# A nanobody against a Myxococcota thioesterase

An arginine stood on a helix of the target, its long, positively charged side chain able to offer both hydrogen bonds and a surface for packing. Around it lay charged loops and largely hydrophobic strands. The target was a thioesterase superfamily protein from Myxococcota, and the binder was a nanobody. Every complex here was modelled, and every binding outcome was a prediction rather than a measurement.

The target sequence: MSTPLPPLDGHLFGPGQPCFGCGPDHPYGFHLTFAREGDEIVTRFTPGDRYQGPPGIMHGGLVSTLADEVAAWALIGLLGKFGFTASFDAKLHKAVRIGVPLEGRSVITRDARRIVDVAVRIVQDGADAFTGSFRFVVLDQGGAERMLGGPIPDAWKRFCR

The starting nanobody: EVQLVESGGGLVQPGGSLRLSCAASGFTFSYHYMSWVRQAPGKGLEWIGEISGGGTTDYNPSLKSLVTISRDNSKNTLYLQMNSLRAEDTATYYCTALVIDFPPYLQVEEYWGQGTTVTVSS

Predicted complex (target, then binder):
Amino acid sequence: MSTPLPPLDGHLFGPGQPCFGCGPDHPYGFHLTFAREGDEIVTRFTPGDRYQGPPGIMHGGLVSTLADEVAAWALIGLLGKFGFTASFDAKLHKAVRIGVPLEGRSVITRDARRIVDVAVRIVQDGADAFTGSFRFVVLDQGGAERMLGGPIPDAWKRFCR
Amino acid sequence: EVQLVESGGGLVQPGGSLRLSCAASGFTFSYHYMSWVRQAPGKGLEWIGEISGGGTTDYNPSLKSLVTISRDNSKNTLYLQMNSLRAEDTATYYCTALVIDFPPYLQVEEYWGQGTTVTVSS
Repeated sequence: MSTPLPPLDGHLFGPGQPCFGCGPDHPYGFHLTFAREGDEIVTRFTPGDRYQGPPGIMHGGLVSTLADEVAAWALIGLLGKFGFTASFDAKLHKAVRIGVPLEGRSVITRDARRIVDVAVRIVQDGADAFTGSFRFVVLDQGGAERMLGGPIPDAWKRFCR
Repeated sequence: EVQLVESGGGLVQPGGSLRLSCAASGFTFSYHYMSWVRQAPGKGLEWIGEISGGGTTDYNPSLKSLVTISRDNSKNTLYLQMNSLRAEDTATYYCTALVIDFPPYLQVEEYWGQGTTVTVSS
């Protein structure tokens, strides 16, 4: 019997994971979880009232935060690596409605080892609401510790290579 | 201006050894990942390996037994030692640098040298 693959969620980074996007116990966050579908990473999410910008509409900055998380999990789920967001371009094609399920989907478009580019789509009601291109920098443990100014938690180390 | 200049290429017999150098300037050498990449005639780019600012190396598994990457941060120089060379190692060898600005902004620039040619032939 093969061992089941571990779930793609914030528990992979150990207890007390602080991320707004995937932290399982974040008091205000999205609590995103992910699935691998071929060469893509997928999340499903229904925006709650607490994420409104205009009435009934998810704050565009928070849509971008959701997209960044889906992008980062392409590296984690497909490459087993953690990446720091260096830059991204985003287009918000349609308002993201509060209370309506959405699907976020990412795919790696370029893997140059220390630079990884990821495309993200967020779909609601069968149409693209967000598209974006994200660039990540992948650091080994020494580089990550320099970036953060201190030691990284043990659970993170296997992703810093 | 960032500059990377490879040297040490040339003709070598099968089974021979060669050491390539890459002189770097225009950035803080000791902070940055450096890599070697090669391109055989008519072929695509093949990554050889990298070395961190602190000296940690990672290699293409298919080449790991044949190459050693090192750096001398006091001389701003990257090295590639190649041993037991074969005709299939004939290629142009490129030095690359990944220049990363750390906090507050994570900006990344990739630089390439012009390459040095190694020919392995009897």

Numbering ran sequentially along each chain, not by an antibody scheme. At the start, the nanobody's CDR1 loop met target Asp140 and that helical arginine, Arg146. CDR2 formed salt bridges with target Arg113 and Arg114, while CDR3 covered target Phe84, Ala86, Ile115, Val137 and Met147. A script chose the swaps, always making them in the best design so far.

## Round 1

Phenylalanine 29 to aspartate and tyrosine 33 to phenylalanine in CDR1, with aspartate 58 to asparagine in CDR2, gave a large predicted gain.

Binder position 29, previously without a steady partner, made a backbone hydrogen bond to target Arg146. Losing its hydroxyl, binder residue 33 gave up hydrogen bonding to target Asp140 but extended its packing to Leu139. Binder Tyr31 now bonded to that aspartate and to the target's Gly143 backbone. Binder position 58 lost its salt bridge to target Arg113. All three swaps were kept, though none could claim the credit alone.

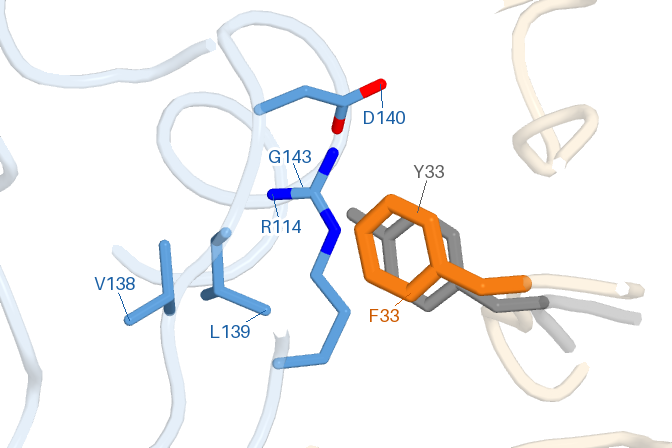
Tyrosine 33 to phenylalanine beside target Arg114, Leu139 and Asp140, with the old side chain gray, the new one orange and target residues blue. Throughout, dashed lines are the polar contacts of just the one model drawn; the text counts only contacts that most of the models share.

## Round 2

With glycine 53 to glutamate in CDR2 and leucine 106 to isoleucine in CDR3, the modelled interaction got stronger.

The glycine had made no lasting contact, whereas the glutamate formed a salt bridge with target Arg146. The isoleucine covered the same hydrophobic patch as the leucine. Binder Thr56 also gained a hydrogen bond to target Asp140, while binder Val108 left target Val137. The new charge pair was a plausible cause, but the swaps came together, and both went forward.

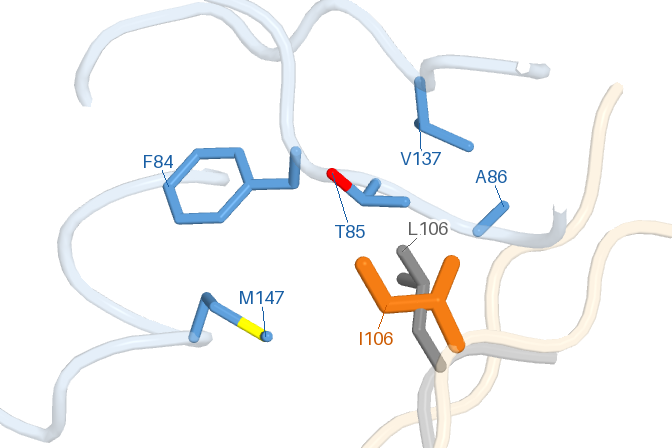
Leucine 106 to isoleucine among target Phe84, Ala86, Val137 and Met147.

## Round 3

Phenylalanine 33 to histidine in CDR1 and isoleucine 100 to phenylalanine in CDR3 were predicted to impair binding severely.

The smaller, more polar histidine still lay against target Asp140 but lost Arg114 and Leu139. Binder Ser52 and Thr56 also stopped hydrogen bonding to that aspartate. Binder Phe100 reached target Leu139 as well as Val137, apparently too little to compensate. Neither swap was kept.

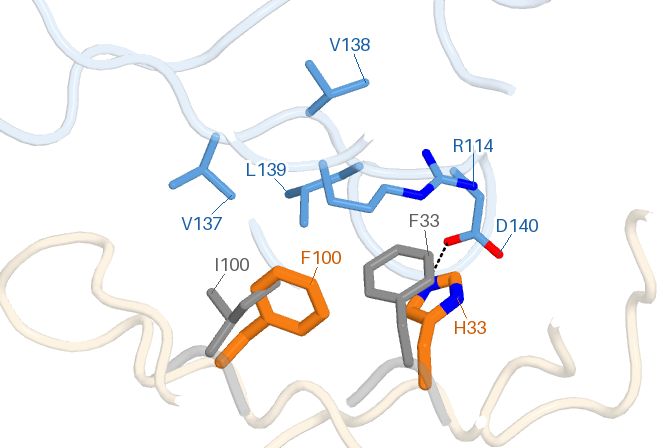
Phenylalanine 33 to histidine and isoleucine 100 to phenylalanine, with target Arg114, Val137, Leu139 and Asp140.

## Round 4

Serine 30 to threonine in CDR1 and tyrosine 105 to arginine in CDR3 left predicted affinity about the same.

Where the serine had grazed target Arg146, the threonine made a backbone hydrogen bond, and binder Val108 returned to target Val137. Neither side chain at binder position 105 held a steady contact. The added contacts brought no clear benefit, and the best design so far stood.

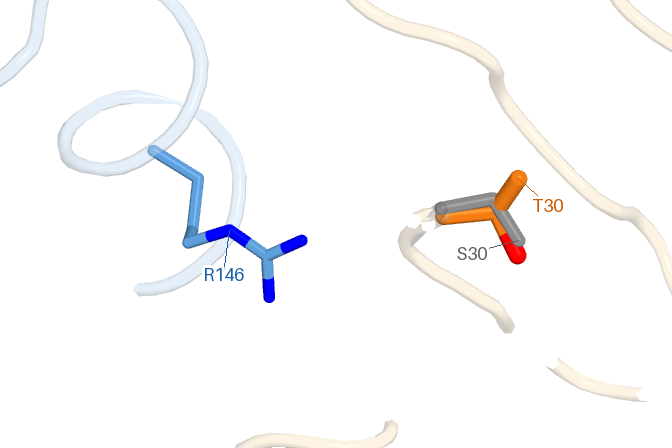
Serine 30 to threonine next to target Arg146.

## Round 5

After glutamate 50 to aspartate and threonine 56 to tyrosine, both in CDR2, predicted affinity was much lower.

The shorter acid preserved the salt bridge to target Arg114. The tyrosine, however, only brushed target Asp140, where the threonine had packed and hydrogen bonded, and binder Tyr31 lost its packing there too. A bulky ring may have fitted poorly where a small hydroxyl had served. The pair was dropped.

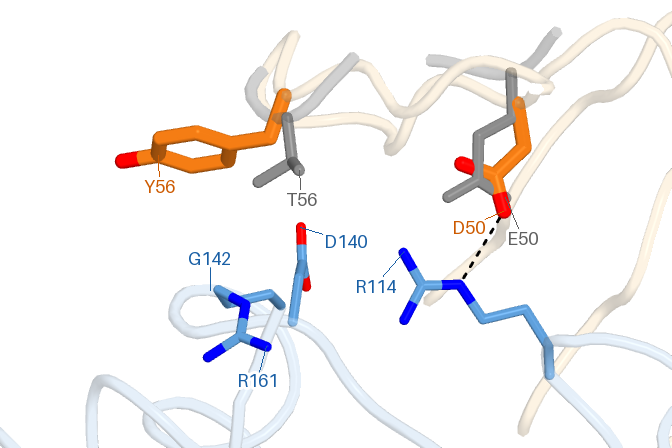
Threonine 56 to tyrosine and glutamate 50 to aspartate, near target Arg114 and Asp140.

## Round 6

Serine 52 to lysine in CDR2 and phenylalanine 102 to isoleucine in CDR3 brought a predicted loss.

The lysine replaced a hydrogen bond to target Asp140 with simple packing and put a positive charge near target Arg114, which probably repelled it. The isoleucine stayed on the target's helix but lost Leu139. Binder Glu53 and Thr56 also let go of their partners, and both swaps were discarded.

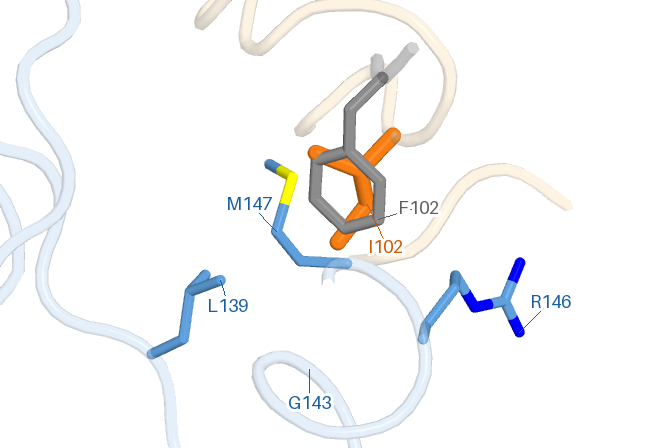
Phenylalanine 102 to isoleucine, with target Leu139, Gly143, Arg146 and Met147.

## Round 7

Serine 30 to glycine, tyrosine 31 to leucine and phenylalanine 33 to arginine, all in CDR1, were predicted to weaken binding greatly.

The variant could not be placed reliably on the target, so its contacts were unknown. It lacked the rings that had covered target Arg114, Leu139, Asp140, Gly142 and Gly143, and the new arginine may have faced a like charge. Those were only inferences, and the variant was set aside.

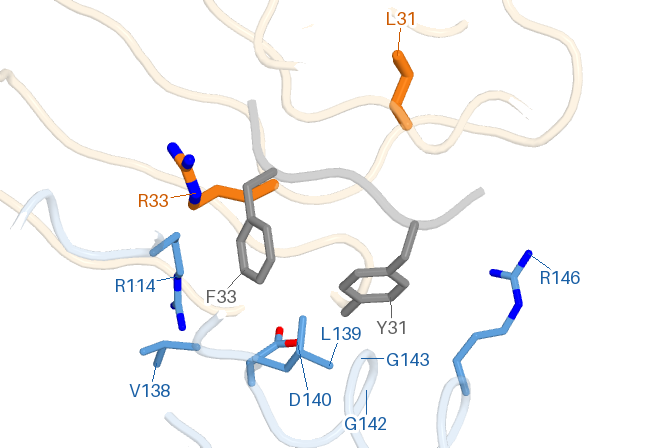
Tyrosine 31 to leucine and phenylalanine 33 to arginine, laid onto the earlier design's pose near target Arg114, Asp140 and Gly143.

## Round 8

Serine 30 to threonine in CDR1, this time with proline 103 to serine in CDR3, was predicted to improve binding.

As in round 4, a glancing contact with target Arg146 became a backbone hydrogen bond, and binder Val108 regained target Val137. Binder position 103 had no stable contact before or after, so these contacts did not explain why the rounds differed. Removing the proline may have relaxed the loop. Both swaps joined the best design so far.

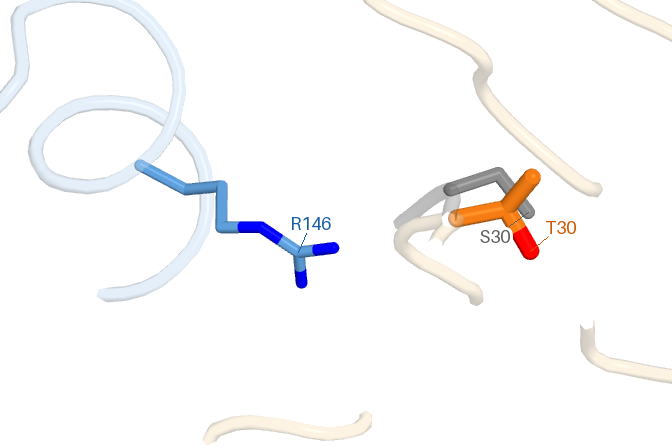
Serine 30 to threonine, shown with target Arg146.

## Round 9

The modelled interaction got much weaker with aspartate 29 to glutamine in CDR1 and glutamate 53 to valine in CDR2.

By this stage, each acid formed a salt bridge with target Arg146, and neither neutral replacement engaged the target steadily. Binder Tyr31 also shifted from target Gly142 toward Leu139. This suggested that negative charge around the arginine mattered, without showing which acid mattered more. Both acids stayed.

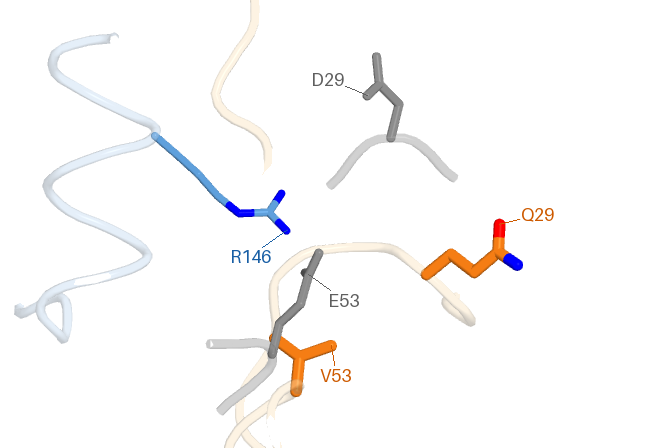
Glutamate 53 to valine and aspartate 29 to glutamine around target Arg146.

## Round 10

In CDR3, leucine 98 to methionine, isoleucine 100 to tyrosine and isoleucine 106 to phenylalanine produced a large predicted loss.

Binder Tyr100 firmed up a light contact with target Val137 and Leu139 and bonded to the Val138 backbone. Binder Phe106 reached target Phe84 and Met147, which the isoleucine had by now left. But the methionine lost target Arg114, and binder Thr56 lost target Asp140. Extra bulk may have displaced the neighbouring loops, and nothing was carried forward.

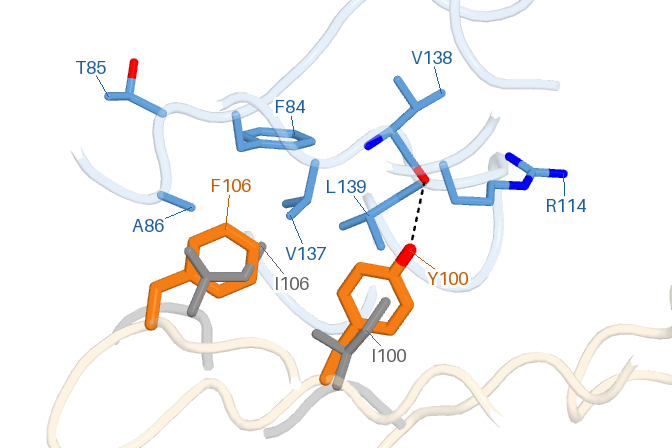
Isoleucine 106 to phenylalanine and isoleucine 100 to tyrosine, with target Phe84, Ala86, Val137, Val138 and Leu139.

## Round 11

Tyrosine 31 to threonine, glutamate 53 to threonine and phenylalanine 102 to serine, one in each CDR, sharply lowered predicted affinity.

Binder Thr31 merely skimmed the surface where the tyrosine had packed and bonded. Binder Thr53 had no charge to pair with target Arg146, and binder Ser102 retained only target Met147. Smaller side chains seemed to leave the helix poorly covered, and all were rejected.

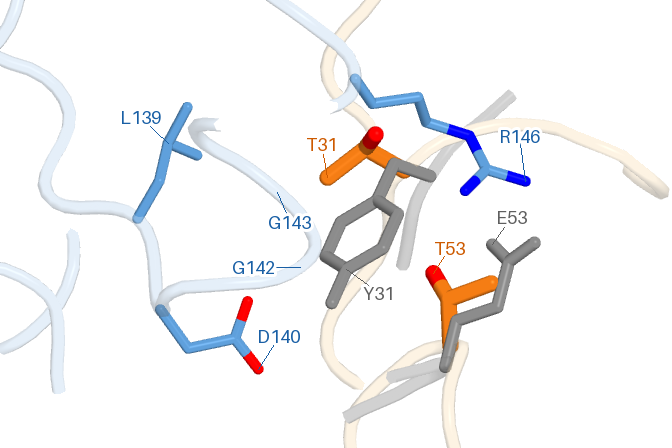
Tyrosine 31 to threonine and glutamate 53 to threonine, beside target Asp140, Gly143 and Arg146.

## Round 12

Serine 52 to methionine in CDR2 and phenylalanine 102 to tyrosine in CDR3 made the modelled interaction weaker.

The methionine rested against target Asp140 without the serine's hydrogen bond. The tyrosine bonded to the target's Gly143 backbone but left Leu139. Binder Asp29 and Glu53 lost their salt bridges, and binder Thr56 its hydrogen bond. Those losses probably outweighed some new packing elsewhere, and the pair was not kept.

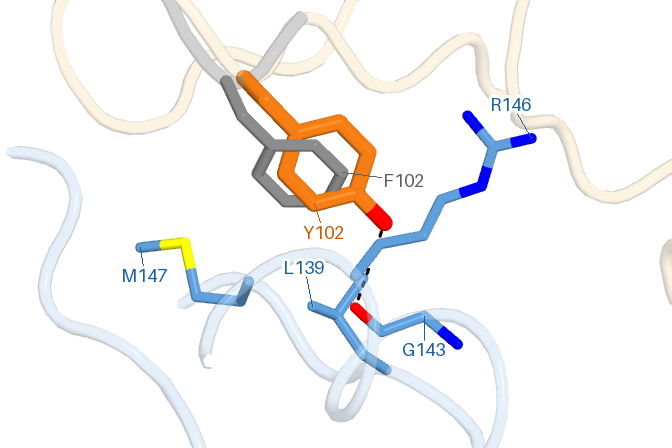
Phenylalanine 102 to tyrosine among target Leu139, Gly143, Arg146 and Met147.

## Round 13

For phenylalanine 33 to glutamate in CDR1 and phenylalanine 102 to valine in CDR3, the predicted loss was large.

No trustworthy arrangement of the complex emerged. Both rings had rested on target Leu139, so the swaps may have stripped away hydrophobic cover while bringing an acid close to target Asp140. The best design so far was unchanged.

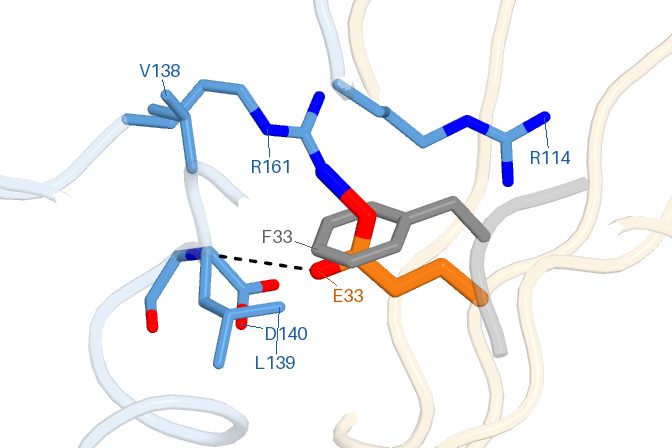
Phenylalanine 33 to glutamate, with target Arg114, Leu139 and Asp140.

## Round 14

Tyrosine 31 to phenylalanine in CDR1 and tyrosine 105 to arginine in CDR3 were predicted to weaken binding.

Binder Phe31 still lay over target Gly142 and Gly143, but the tyrosine's hydrogen bonds were gone, and binder Thr56 left target Asp140. Binder Tyr105 had by now settled on target Met147, a contact the arginine lacked. The missing hydroxyl at position 31 was a reasonable suspect, though not an isolated one. Both tyrosines stayed.

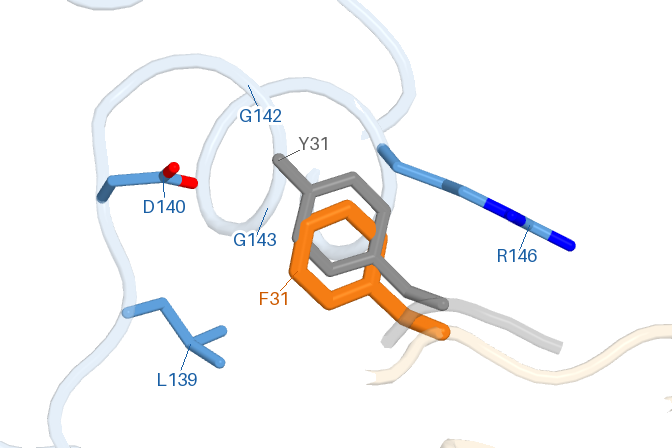
Tyrosine 31 to phenylalanine near target Asp140, Gly142 and Gly143.

## Round 15

With tyrosine 31 to aspartate in CDR1 and serine 52 to glycine in CDR2, predicted affinity fell steeply.

Binder Asp31 traded the ring's contacts for a salt bridge to target Arg146, while binder Asp29 and Glu53 lost theirs. Binder positions 52 and 56 no longer bonded to target Asp140. The extra acid appeared to compete with its neighbours for the arginine, and the variant was abandoned.

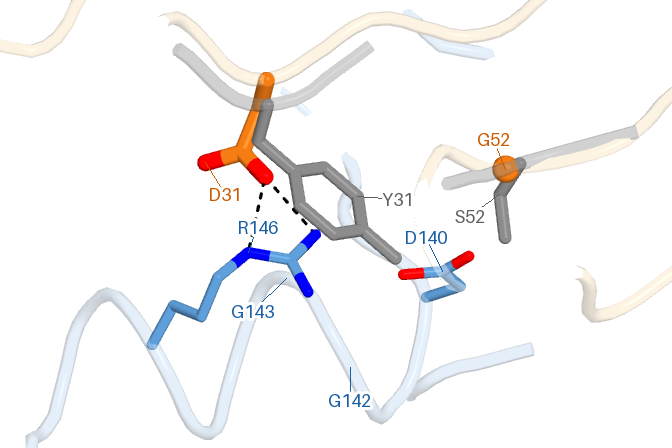
Tyrosine 31 to aspartate and serine 52 to glycine, with target Asp140 and Arg146.

## Round 16

Tyrosine 31 to phenylalanine and phenylalanine 33 to tyrosine in CDR1, plus tyrosine 105 to arginine in CDR3, made the modelled interaction far weaker.

Binder Tyr33 recovered its original hydrogen bonding to target Asp140, but binder positions 31, 52 and 56 lost theirs. Binder Asp29 lost its salt bridge, and binder residue 105 again left target Met147. Only the swap at 33 separated this variant from round 14, so the deeper loss pointed to that hydroxyl, perhaps crowding out other donors. None of the swaps was kept.

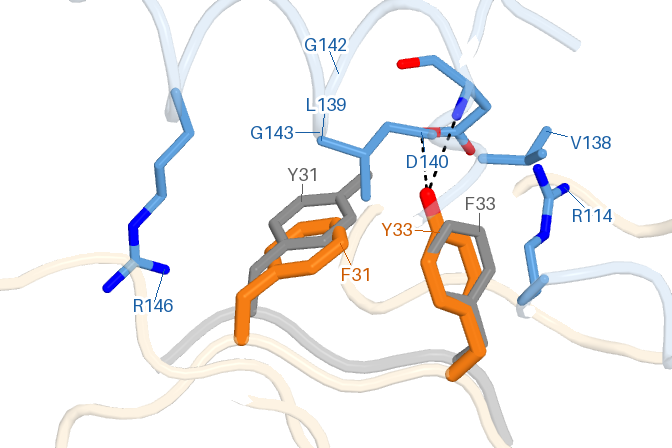
Phenylalanine 33 to tyrosine and tyrosine 31 to phenylalanine, beside target Arg114, Asp140, Gly143 and Arg146.

## What this target wanted

The best design overall came from round 8 and carried the swaps of rounds 1, 2 and 8. Its interface was modelled with confidence, and its predicted affinity was far higher than the starting nanobody's.

The final sequence: EVQLVESGGGLVQPGGSLRLSCAASGFTDTYHFMSWVRQAPGKGLEWIGEISEGGTTNYNPSLKSLVTISRDNSKNTLYLQMNSLRAEDTATYYCTALVIDFSPYIQVEEYWGQGTTVTVSS

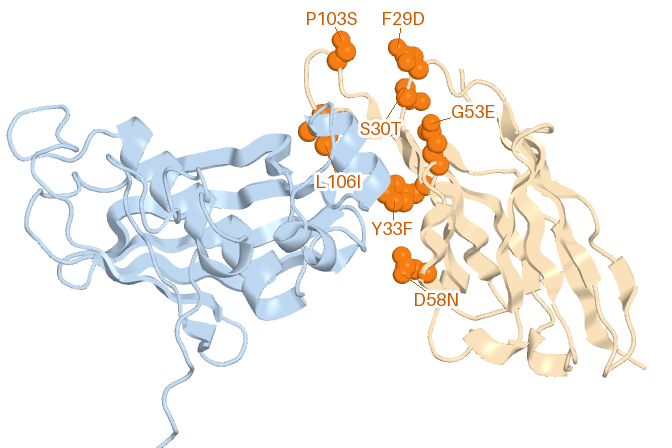
The whole final complex, with the target pale blue, the binder pale orange and side chains that differ from the start as orange spheres.

The predictions favored acids facing the target's arginines: binder Asp29 and Glu53 at target Arg146, and binder Glu50 at target Arg114. Around target Asp140, they favored hydroxyl donors, namely binder Tyr31 and the small Ser52 and Thr56, alongside a plain phenylalanine ring at binder position 33.

Hydrophobic side chains completed the modelled interface. Binder Phe102 covered target Leu139, Arg146 and Met147, while binder Leu98, Ile106 and Val108 lay along the strands.

The predictions argued against neutralizing the acids at binder positions 29 and 53, removing the rings at 31, 33 and 102, enlarging 52 or 56, or loading 100 and 106 with aromatics, although most of this evidence came from combined swaps. A new contact was generally a poor trade when it cost the existing bonds to target Asp140 and Arg146.